# Side-chain replacements in a nanobody against a bacterial DUF302 domain-containing protein

Target, a bacterial DUF302 domain-containing protein: MRYGRTITLDGPFEHVQRDVRQALADQGFGVLTEIDVQATLKAKLDQDIEPYLILGACNPPLAHRALGVDRSVGLLLPCNVVVRGDGDRVIVEVIDPDTMVTLTGLDAMAPVAEEAGRRLDAALGSLVGPRHGAREK

Starting nanobody, numbered sequentially along the chain: QVQLVESGGGLVQSGDSLRLSCTASGRTFGIKYRGWYRQAPGKRRELVADISSRGYPLYADSVKGRFTISRDNTKDTVYLQMNSLKPEDTAVYYCNALDRSNFRNYWGKGTQVTVSS

Backbone model:
Amino acid sequence: MRYGRTITLDGPFEHVQRDVRQALADQGFGVLTEIDVQATLKAKLDQDIEPYLILGACNPPLAHRALGVDRSVGLLLPCNVVVRGDGDRVIVEVIDPDTMVTLTGLDAMAPVAEEAGRRLDAALGSLVGPRHGAREK
Amino acid sequence: QVQLVESGGGLVQSGDSLRLSCTASGRTFGIKYRGWYRQAPGKRRELVADISSRGYPLYADSVKGRFTISRDNTKDTVYLQMNSLKPEDTAVYYCNALDRSNFRNYWGKGTQVTVSS
């Protein structure tokens, strides 16, 4: 997809979502907000969906720099990370921080977006491989 | 498959400089980041520096101002210039590449850097 990155991981949903939070923390992103969409849709509409979490991940130095470029960038913050069930697998998706550049039209945002993307890509890379059920053959 | 080969490690004295090289071969399509991690005995592997395909570097705070990462695209080689080395820089240094299309990490075998006081 054009506005994010997607990986698919093996393992129980609760285990994977905790590993996602740790991978983000290792890259300097704390989870400042979260939305349990499954619970919300059940409570509000009596609709059953898969486990679906939206995590608002924030790296404070990067957020501070982004606000220094454009105070309105808060409309695009924090960096959303989606963790959702898919049968016996888990899908993890991360916003592409280059959206901050394309949506604001500000070249000065590019260094912040590049570092955010690098750190988020590293977080996803740390989840792919032996940690989540991948075994060497 | 991407293969990474490091060179340039060694034993030096505090205050000396070293330059590490990492040459990539194989299918490099999709490689977005090339960089260096290090691991000292009893510690976990940590990022030292990396550089994106667009040339944007990132440095660990502990090496900022002392280390410089660069790349030569004509040789598929990434360099780490390490100045003002300290005993705390002693570690095995691993070259790394991250493929953004599948988020696989590729690692070199590592090269030892030892900084004596």
């Amino acid at each position: 997809m054009r506005y994010g990155r997607t990986i698919t991981l093996d393992g129980p949903f609760e285990h994977v979502q905790r590993d996602v939070r740790q991978a983000l923390a290792d890259q300097g992103f704390g989870v400042l907000t979260e939305i349990d969409v499954q619970a919300t849709l059940k409570a509000k509409l009596d609709q059953d969906i898969e486990p679906y979490l939206i995590l608002g991940a924030c790296n404070p130095p990067l957020a501070h720099r982004a606000l220094g470029v454009d105070r309105s960038v808060g409309l695009l913050l924090p960096c959303n990370v989606v963790v959702r069930g898919d049968g016996d697998r888990v899908i993890v998706e991360v916003i592409d921080p280059d959206t901050m550049v394309t949506l604001t039209g500000l070249d000065a945002m590019a260094p912040v977006a590049e570092e955010a993307g690098r750190r988020l890509d590293a977080a996803l890379g740390s989840l792919v491989g032996p940690r989540h059920g991948a075994r060497e053959k | 498959q991407v293969q990474l080969v490091e060179s340039g490690g060694g034993l030096v004295q505090s205050g000396d400089s070293l330059r590490l090289s990492c040459t990539a071969s194989g299918r490099t399509f999709g490689i977005k980041y090339r960089g260096w991690y290090r691991q000292a005995p009893g510690k976990r592997r940590e990022l030292v520096a990396d550089i994106s395909s667009r040339g944007y570097p990132l440095y660990a705070d502990s090496v900022k101002g002392r280390f410089t990462i660069s790349r030569d695209n004509t040789k598929d080689t990434v360099y780490l210039q390490m100045n003002s080395l300290k005993p705390e820089d002693t570690a095995v240094y691993y070259c790394n590449a991250l493929d953004r299309s599948n988020f696989r990490n590729y690692w070199g075998k590592g090269t030892q850097v030892t900084v004596s006081s």

All structures and binding outcomes below came from computational prediction, and none was measured.

## 1. D50Y+Y56R

In the binder's CDR2, D50 formed a salt bridge with target R118, while Y56 lay against target E114 and made a backbone hydrogen bond to R118. Predicted affinity fell sharply from the baseline, the starting design, which was retained. The variant could not be placed reliably. Exchanging an acid and adding a base near R118 probably spoiled the charge match.

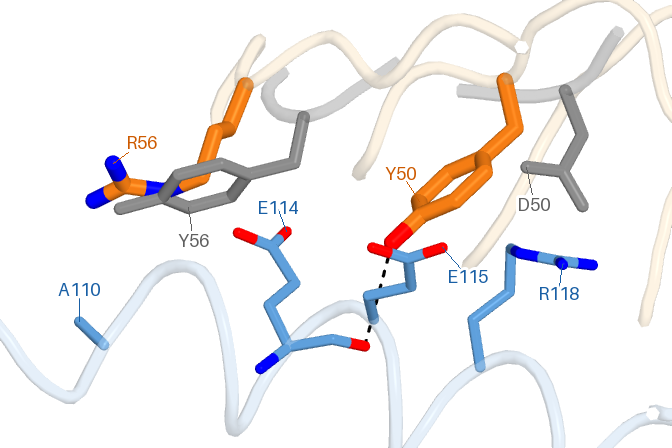
D50Y+Y56R near target E114, E115 and R118, with old side chains in gray, new ones in orange and target residues in blue. Throughout, dashed lines are the polar contacts of just the one model drawn; the text counts only contacts that most of the models share.

## 2. R100T

Binder R100, in CDR3, rested against target D121 but also approached the positive target R5. The variant was a better predicted binder and became the baseline. T100 kept the D121 contact without a charge, which may have eased repulsion, although binder K32 now lay near R5.

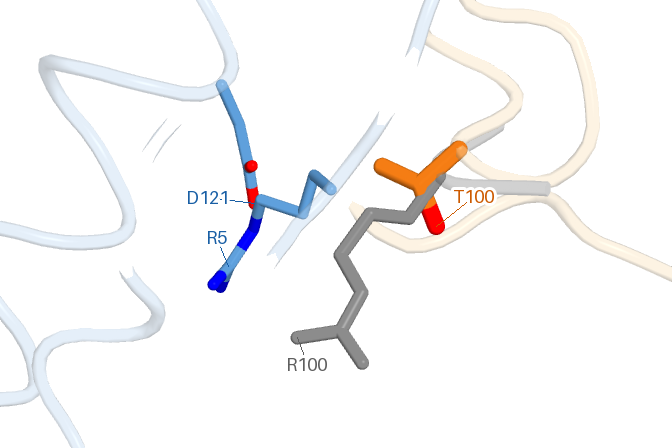
R100T with target R5 and D121.

## 3. N102T+N105Q

In CDR3, binder N102 grazed target V128, and N105 hydrogen-bonded to the backbone of target G125. The modelled interface deteriorated, so neither replacement was kept. T102 remained peripheral, and Q105 touched G125 without the hydrogen bond. The longer amide may have overshot the backbone, though its effect was not isolated.

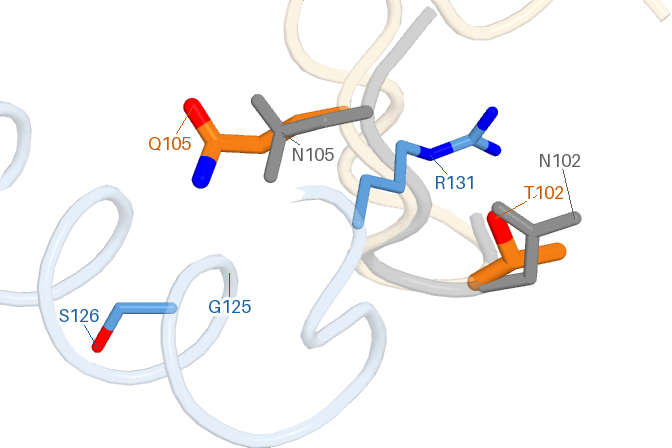
N102T+N105Q with target G125, S126 and R131.

## 4. Y33Q+R54Y

Binder Y33, in CDR1, lay against target R118 and D121 and hydrogen-bonded to the latter; R54, in CDR2, formed a salt bridge with target E114. This variant was a far poorer predicted binder and was discarded. Its position on the target was uncertain. Losing the ring against the target helix, the charge pair, or both could have been responsible.

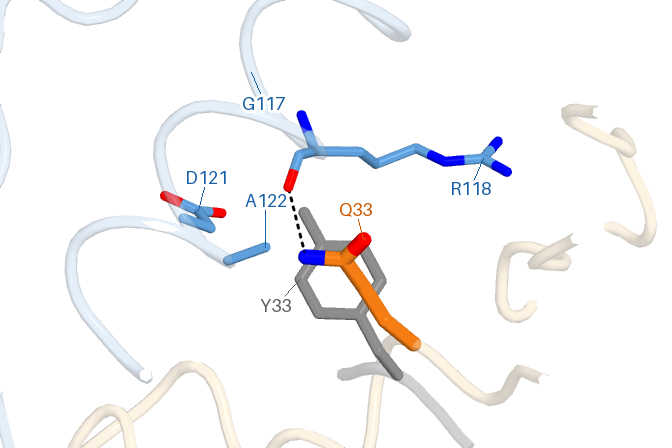
Y33Q with target G117, R118, D121 and A122.

## 5. Y56D+L98Y

Binder Y56 contacted target E114, and L98, in CDR3, contacted target D121. Predicted affinity decreased greatly, leaving the baseline in place. No dependable binding geometry emerged. An aspartate could have been repelled by E114, and a tyrosine may have been too bulky beside D121.

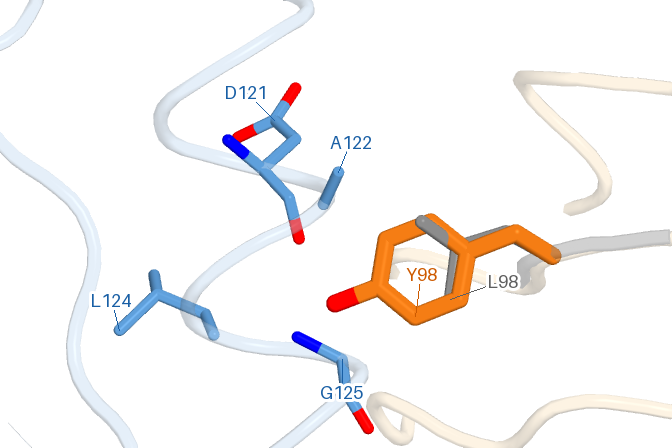
L98Y, overlaid on the earlier design's pose, with target D121, A122, L124 and G125.

## 6. D50Y

Binder D50, the salt-bridge partner of target R118, was replaced alone. The modelled interface deteriorated severely, and D50 was retained. Y50 still touched R118 but could not balance its charge, suggesting that contact was no substitute for the ion pair. This replacement could by itself have accounted for variant 1.

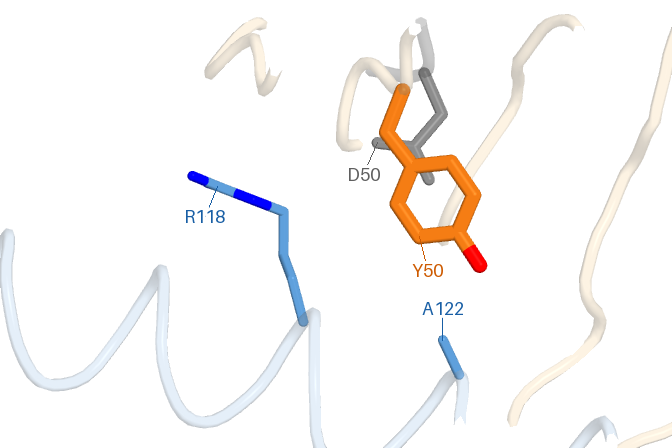
D50Y with target R118 and A122.

## 7. F29S+F103Y

Binder F29, in CDR1, had no consistent target contact. F103, in CDR3, sat between a target strand (R5, I7) and helix (D121, L124, G125). Predicted affinity increased, and both replacements entered the baseline. S29 made no steady contact either, while Y103 exchanged R5 for target V128 and hydrogen-bonded to D121. A ring that covered nonpolar residues and also offered a hydroxyl plausibly helped, but F29S may have contributed.

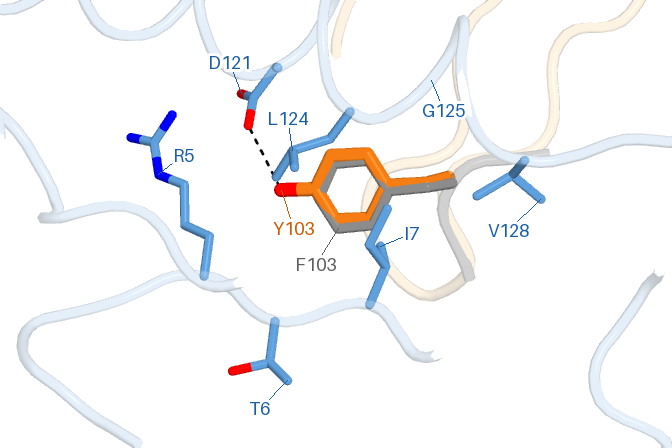
F103Y with target R5, I7, D121, L124, G125 and V128.

## 8. R104I

Binder R104, in CDR3, only brushed target V128. Predicted affinity was essentially unchanged, and the baseline stood. I104 was equally marginal, although binder Y103 gained contact with target R5. The position was probably too peripheral for its charge to matter much.

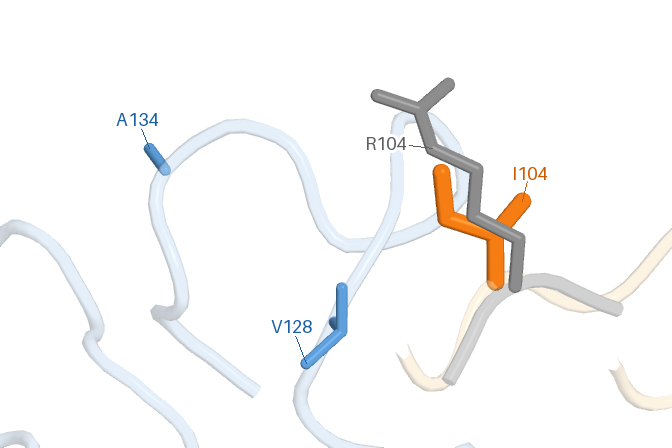
R104I with target V128 and A134.

## 9. R54N+L58A

In CDR2, binder R54 formed salt bridges with target D98 and E114, and L58 lay against target E115 and R118. The modelled interface improved, making this variant the baseline. N54 had no steady contact, and A58 touched only R118. Binder S52 also lost its hydrogen bond to E114, and D50 its close packing with R118. These losses did not explain the gain.

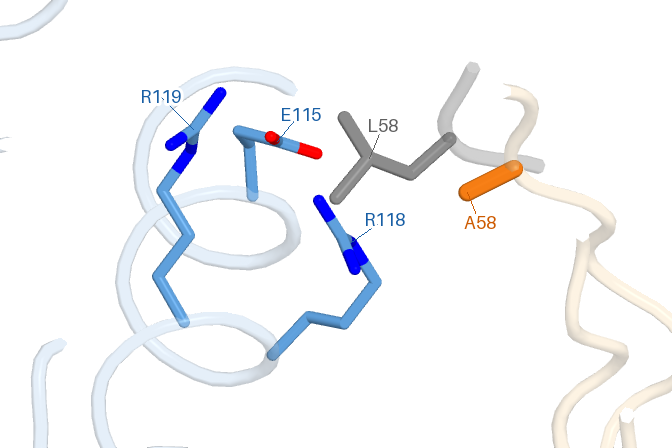
L58A with target E115, R118 and R119.

## 10. P57I+N102T

Binder P57, in CDR2, had no persistent contact in the baseline, and N102 skimmed target V128. The pair gave a better predicted binder and was carried forward. I57 made no lasting contact, whereas T102 met target E136. That contact may have helped, as might a change in CDR2 shape without proline. The presence of N102T here made N105Q the likelier liability in variant 3.

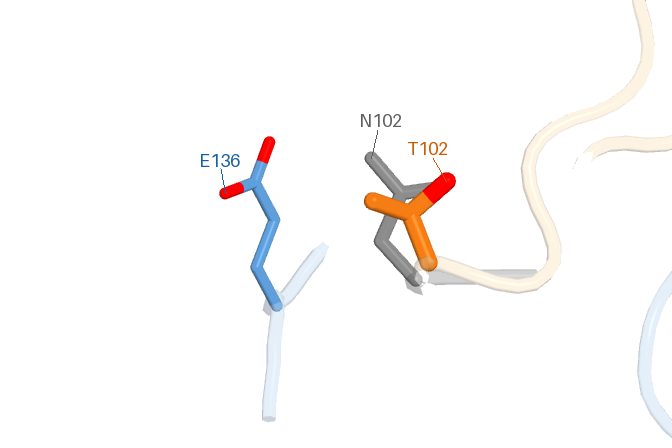
N102T with target E136.

## 11. Y56W+Y103W

Binder Y56 now lay against target E114 and E115, hydrogen-bonding to E115. Y103 contacted target I7, D121, L124 and G125, hydrogen-bonding to D121. Predicted affinity decreased, and both tyrosines were kept. W56 touched target P111 and E114, and W103 spread toward target R5 and V128, but both hydrogen bonds disappeared, as did the contact of binder T100 with D121. Larger rings apparently did not compensate for the lost hydroxyls.

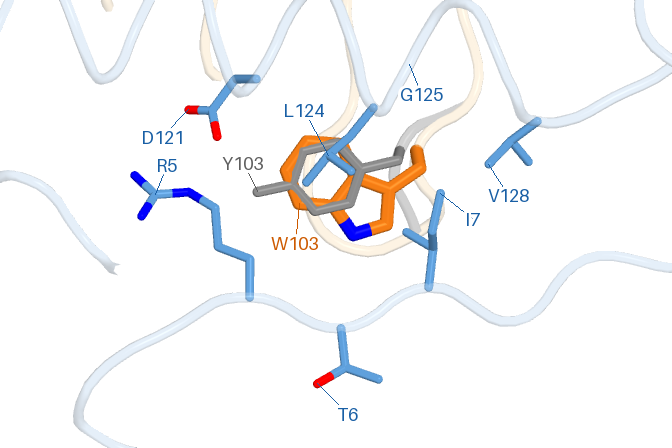
Y103W with target R5, I7, D121, L124, G125 and V128.

## 12. T102G+Y103L

Binder T102 touched target E136, and Y103 occupied its site between target I7 and the helix. The result was a much poorer predicted binder, which was set aside. The model found no convincing placement. Leucine offered neither ring nor hydroxyl, and glycine may have loosened CDR3.

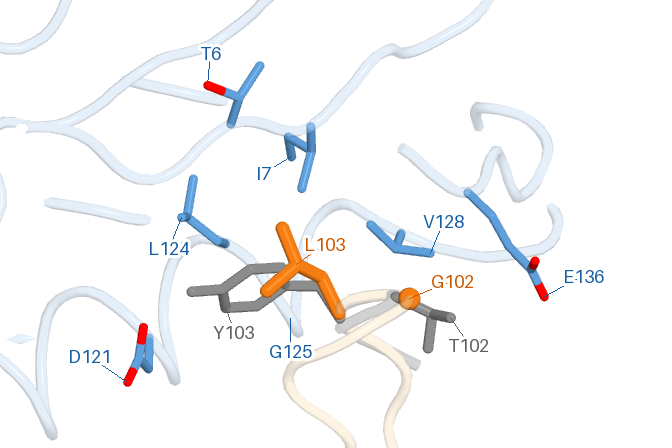
T102G+Y103L, overlaid on the earlier design's pose, with target I7, D121, L124, G125, V128 and E136.

## 13. T100I

Binder T100 rested against target D121. The modelled interface was about as good as before, so T100 stayed. I100 preserved the contact, although binder K32 lost a salt bridge with D121. Together with variant 2, this suggested that a compact, uncharged side chain mattered more here than a hydroxyl.

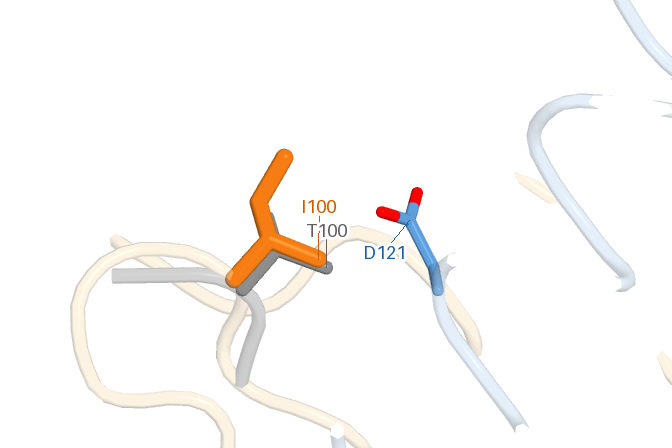
T100I with target D121.

## 14. T102K

Binder T102, in contact with target E136, was replaced alone. Predicted affinity decreased, and the baseline was unchanged. Despite its opposite charge, K102 did not pair with E136 and only grazed target V128. The short, branched threonine probably fitted this loop better than a long, flexible chain.

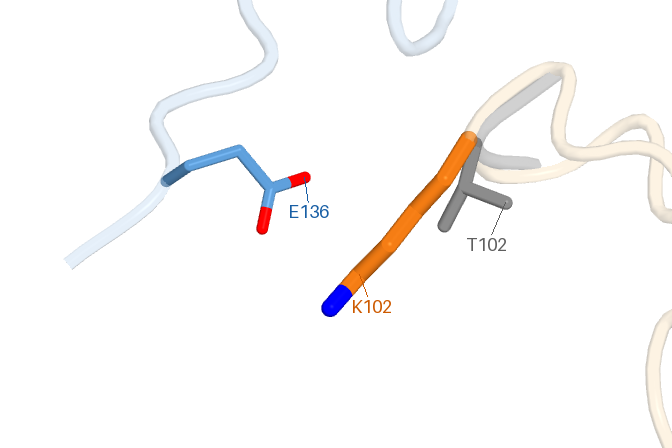
T102K with target E136.

## 15. A58G+Y103I

Binder A58 touched target R118, while Y103 covered target I7 and L124 and hydrogen-bonded to D121. A large deterioration of the modelled interface followed, and neither replacement was adopted. The binding orientation was unresolved. As in variant 12, an aliphatic residue at 103 came with a new glycine, so lost ring contacts and added flexibility were both possible causes.

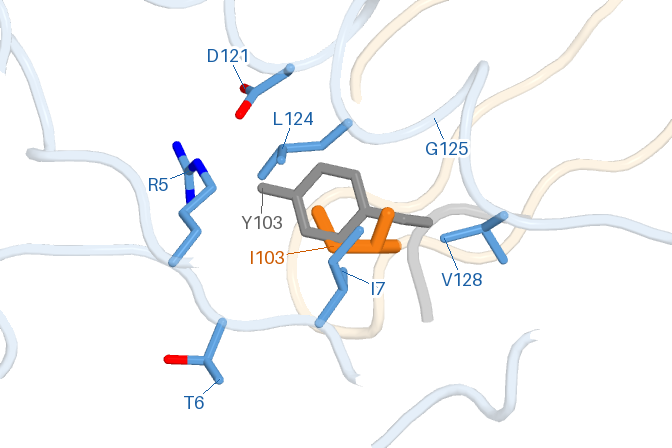
Y103I with target R5, I7, D121, L124, G125 and V128.

## 16. Y56N+S101K

Binder Y56 lay along target E114 and E115, and S101, in CDR3, brushed target K137. The variant was a poorer predicted binder and was dropped. N56 kept E114 and made a backbone hydrogen bond to target R118 but lost E115, while K101 had no stable contact. Asparagine may have been too short to reach E115, and lysine may have been repelled by K137.

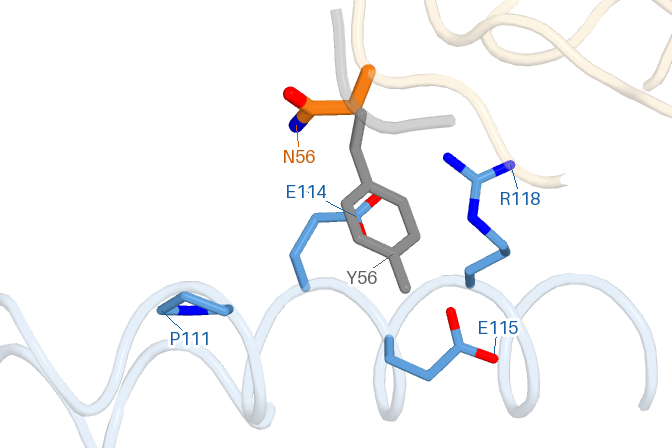
Y56N with target P111, E114, E115 and R118.

## 17. T102N+Y103Q

Binder T102 contacted target E136, and Y103 spanned target I7, D121, L124 and G125. Predicted affinity dropped steeply, and the baseline was retained. N102 only grazed target I7 and V128. Q103 kept I7, L124 and the D121 hydrogen bond but lost its packing against D121 and G125. Binder Y33 gained a hydrogen bond to the target R118 backbone, while K32 lost its D121 salt bridge. A hydrogen bond without the ring seemed insufficient at 103, although T102N may have shared the cost.

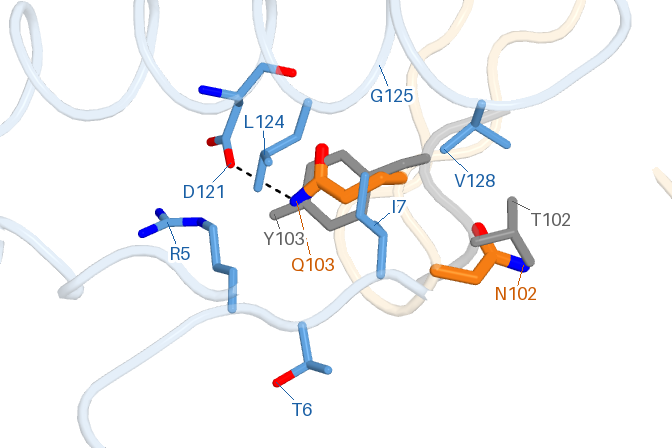
T102N+Y103Q with target I7, D121, L124, G125 and V128.

## Final design and preferences of the target

The best design was variant 10, carrying F29S+R54N+P57I+L58A+R100T+N102T+F103Y. It was a far better predicted binder than the start, with a confidently modelled interface.

Final nanobody: QVQLVESGGGLVQSGDSLRLSCTASGRTSGIKYRGWYRQAPGKRRELVADISSNGYIAYADSVKGRFTISRDNTKDTVYLQMNSLKPEDTAVYYCNALDTSTYRNYWGKGTQVTVSS

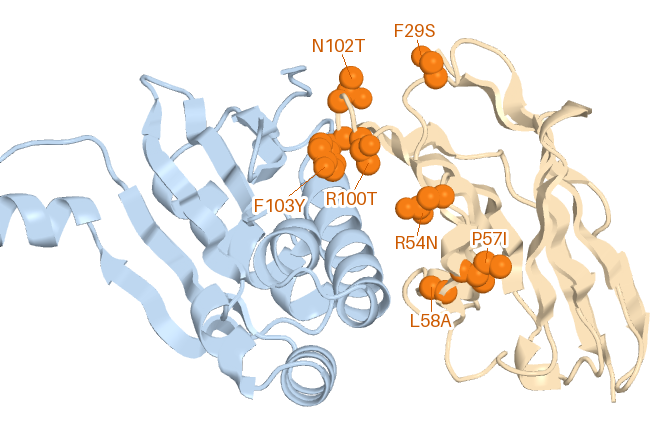
The final complex, with the target in pale blue, the binder in pale orange and side chains that differ from the start as orange spheres.

The predictions favored a binder lying along the target helix from E114 to G125. Single replacements supported an acid at binder position 50 to pair with target R118, an uncharged threonine or isoleucine at 100 beside target D121 and R5, and threonine over lysine at 102 near target E136.

Evidence from paired replacements was less direct. It favored tyrosines at binder positions 33 and 103, combining ring contacts with hydrogen bonds to target D121, and at 56, reaching target E114 and E115. The final model also placed binder L98 and K32 against D121, A58 against R118, and N54 and N105 in hydrogen bonds with E114 and the G125 backbone, respectively.

The predictions disfavored replacing binder D50 with tyrosine and placing a positive charge at 100 or 102. Variants with non-aromatic residues at 103, charged residues at 56, tryptophan at both sites or glutamine at 105 also fared worse.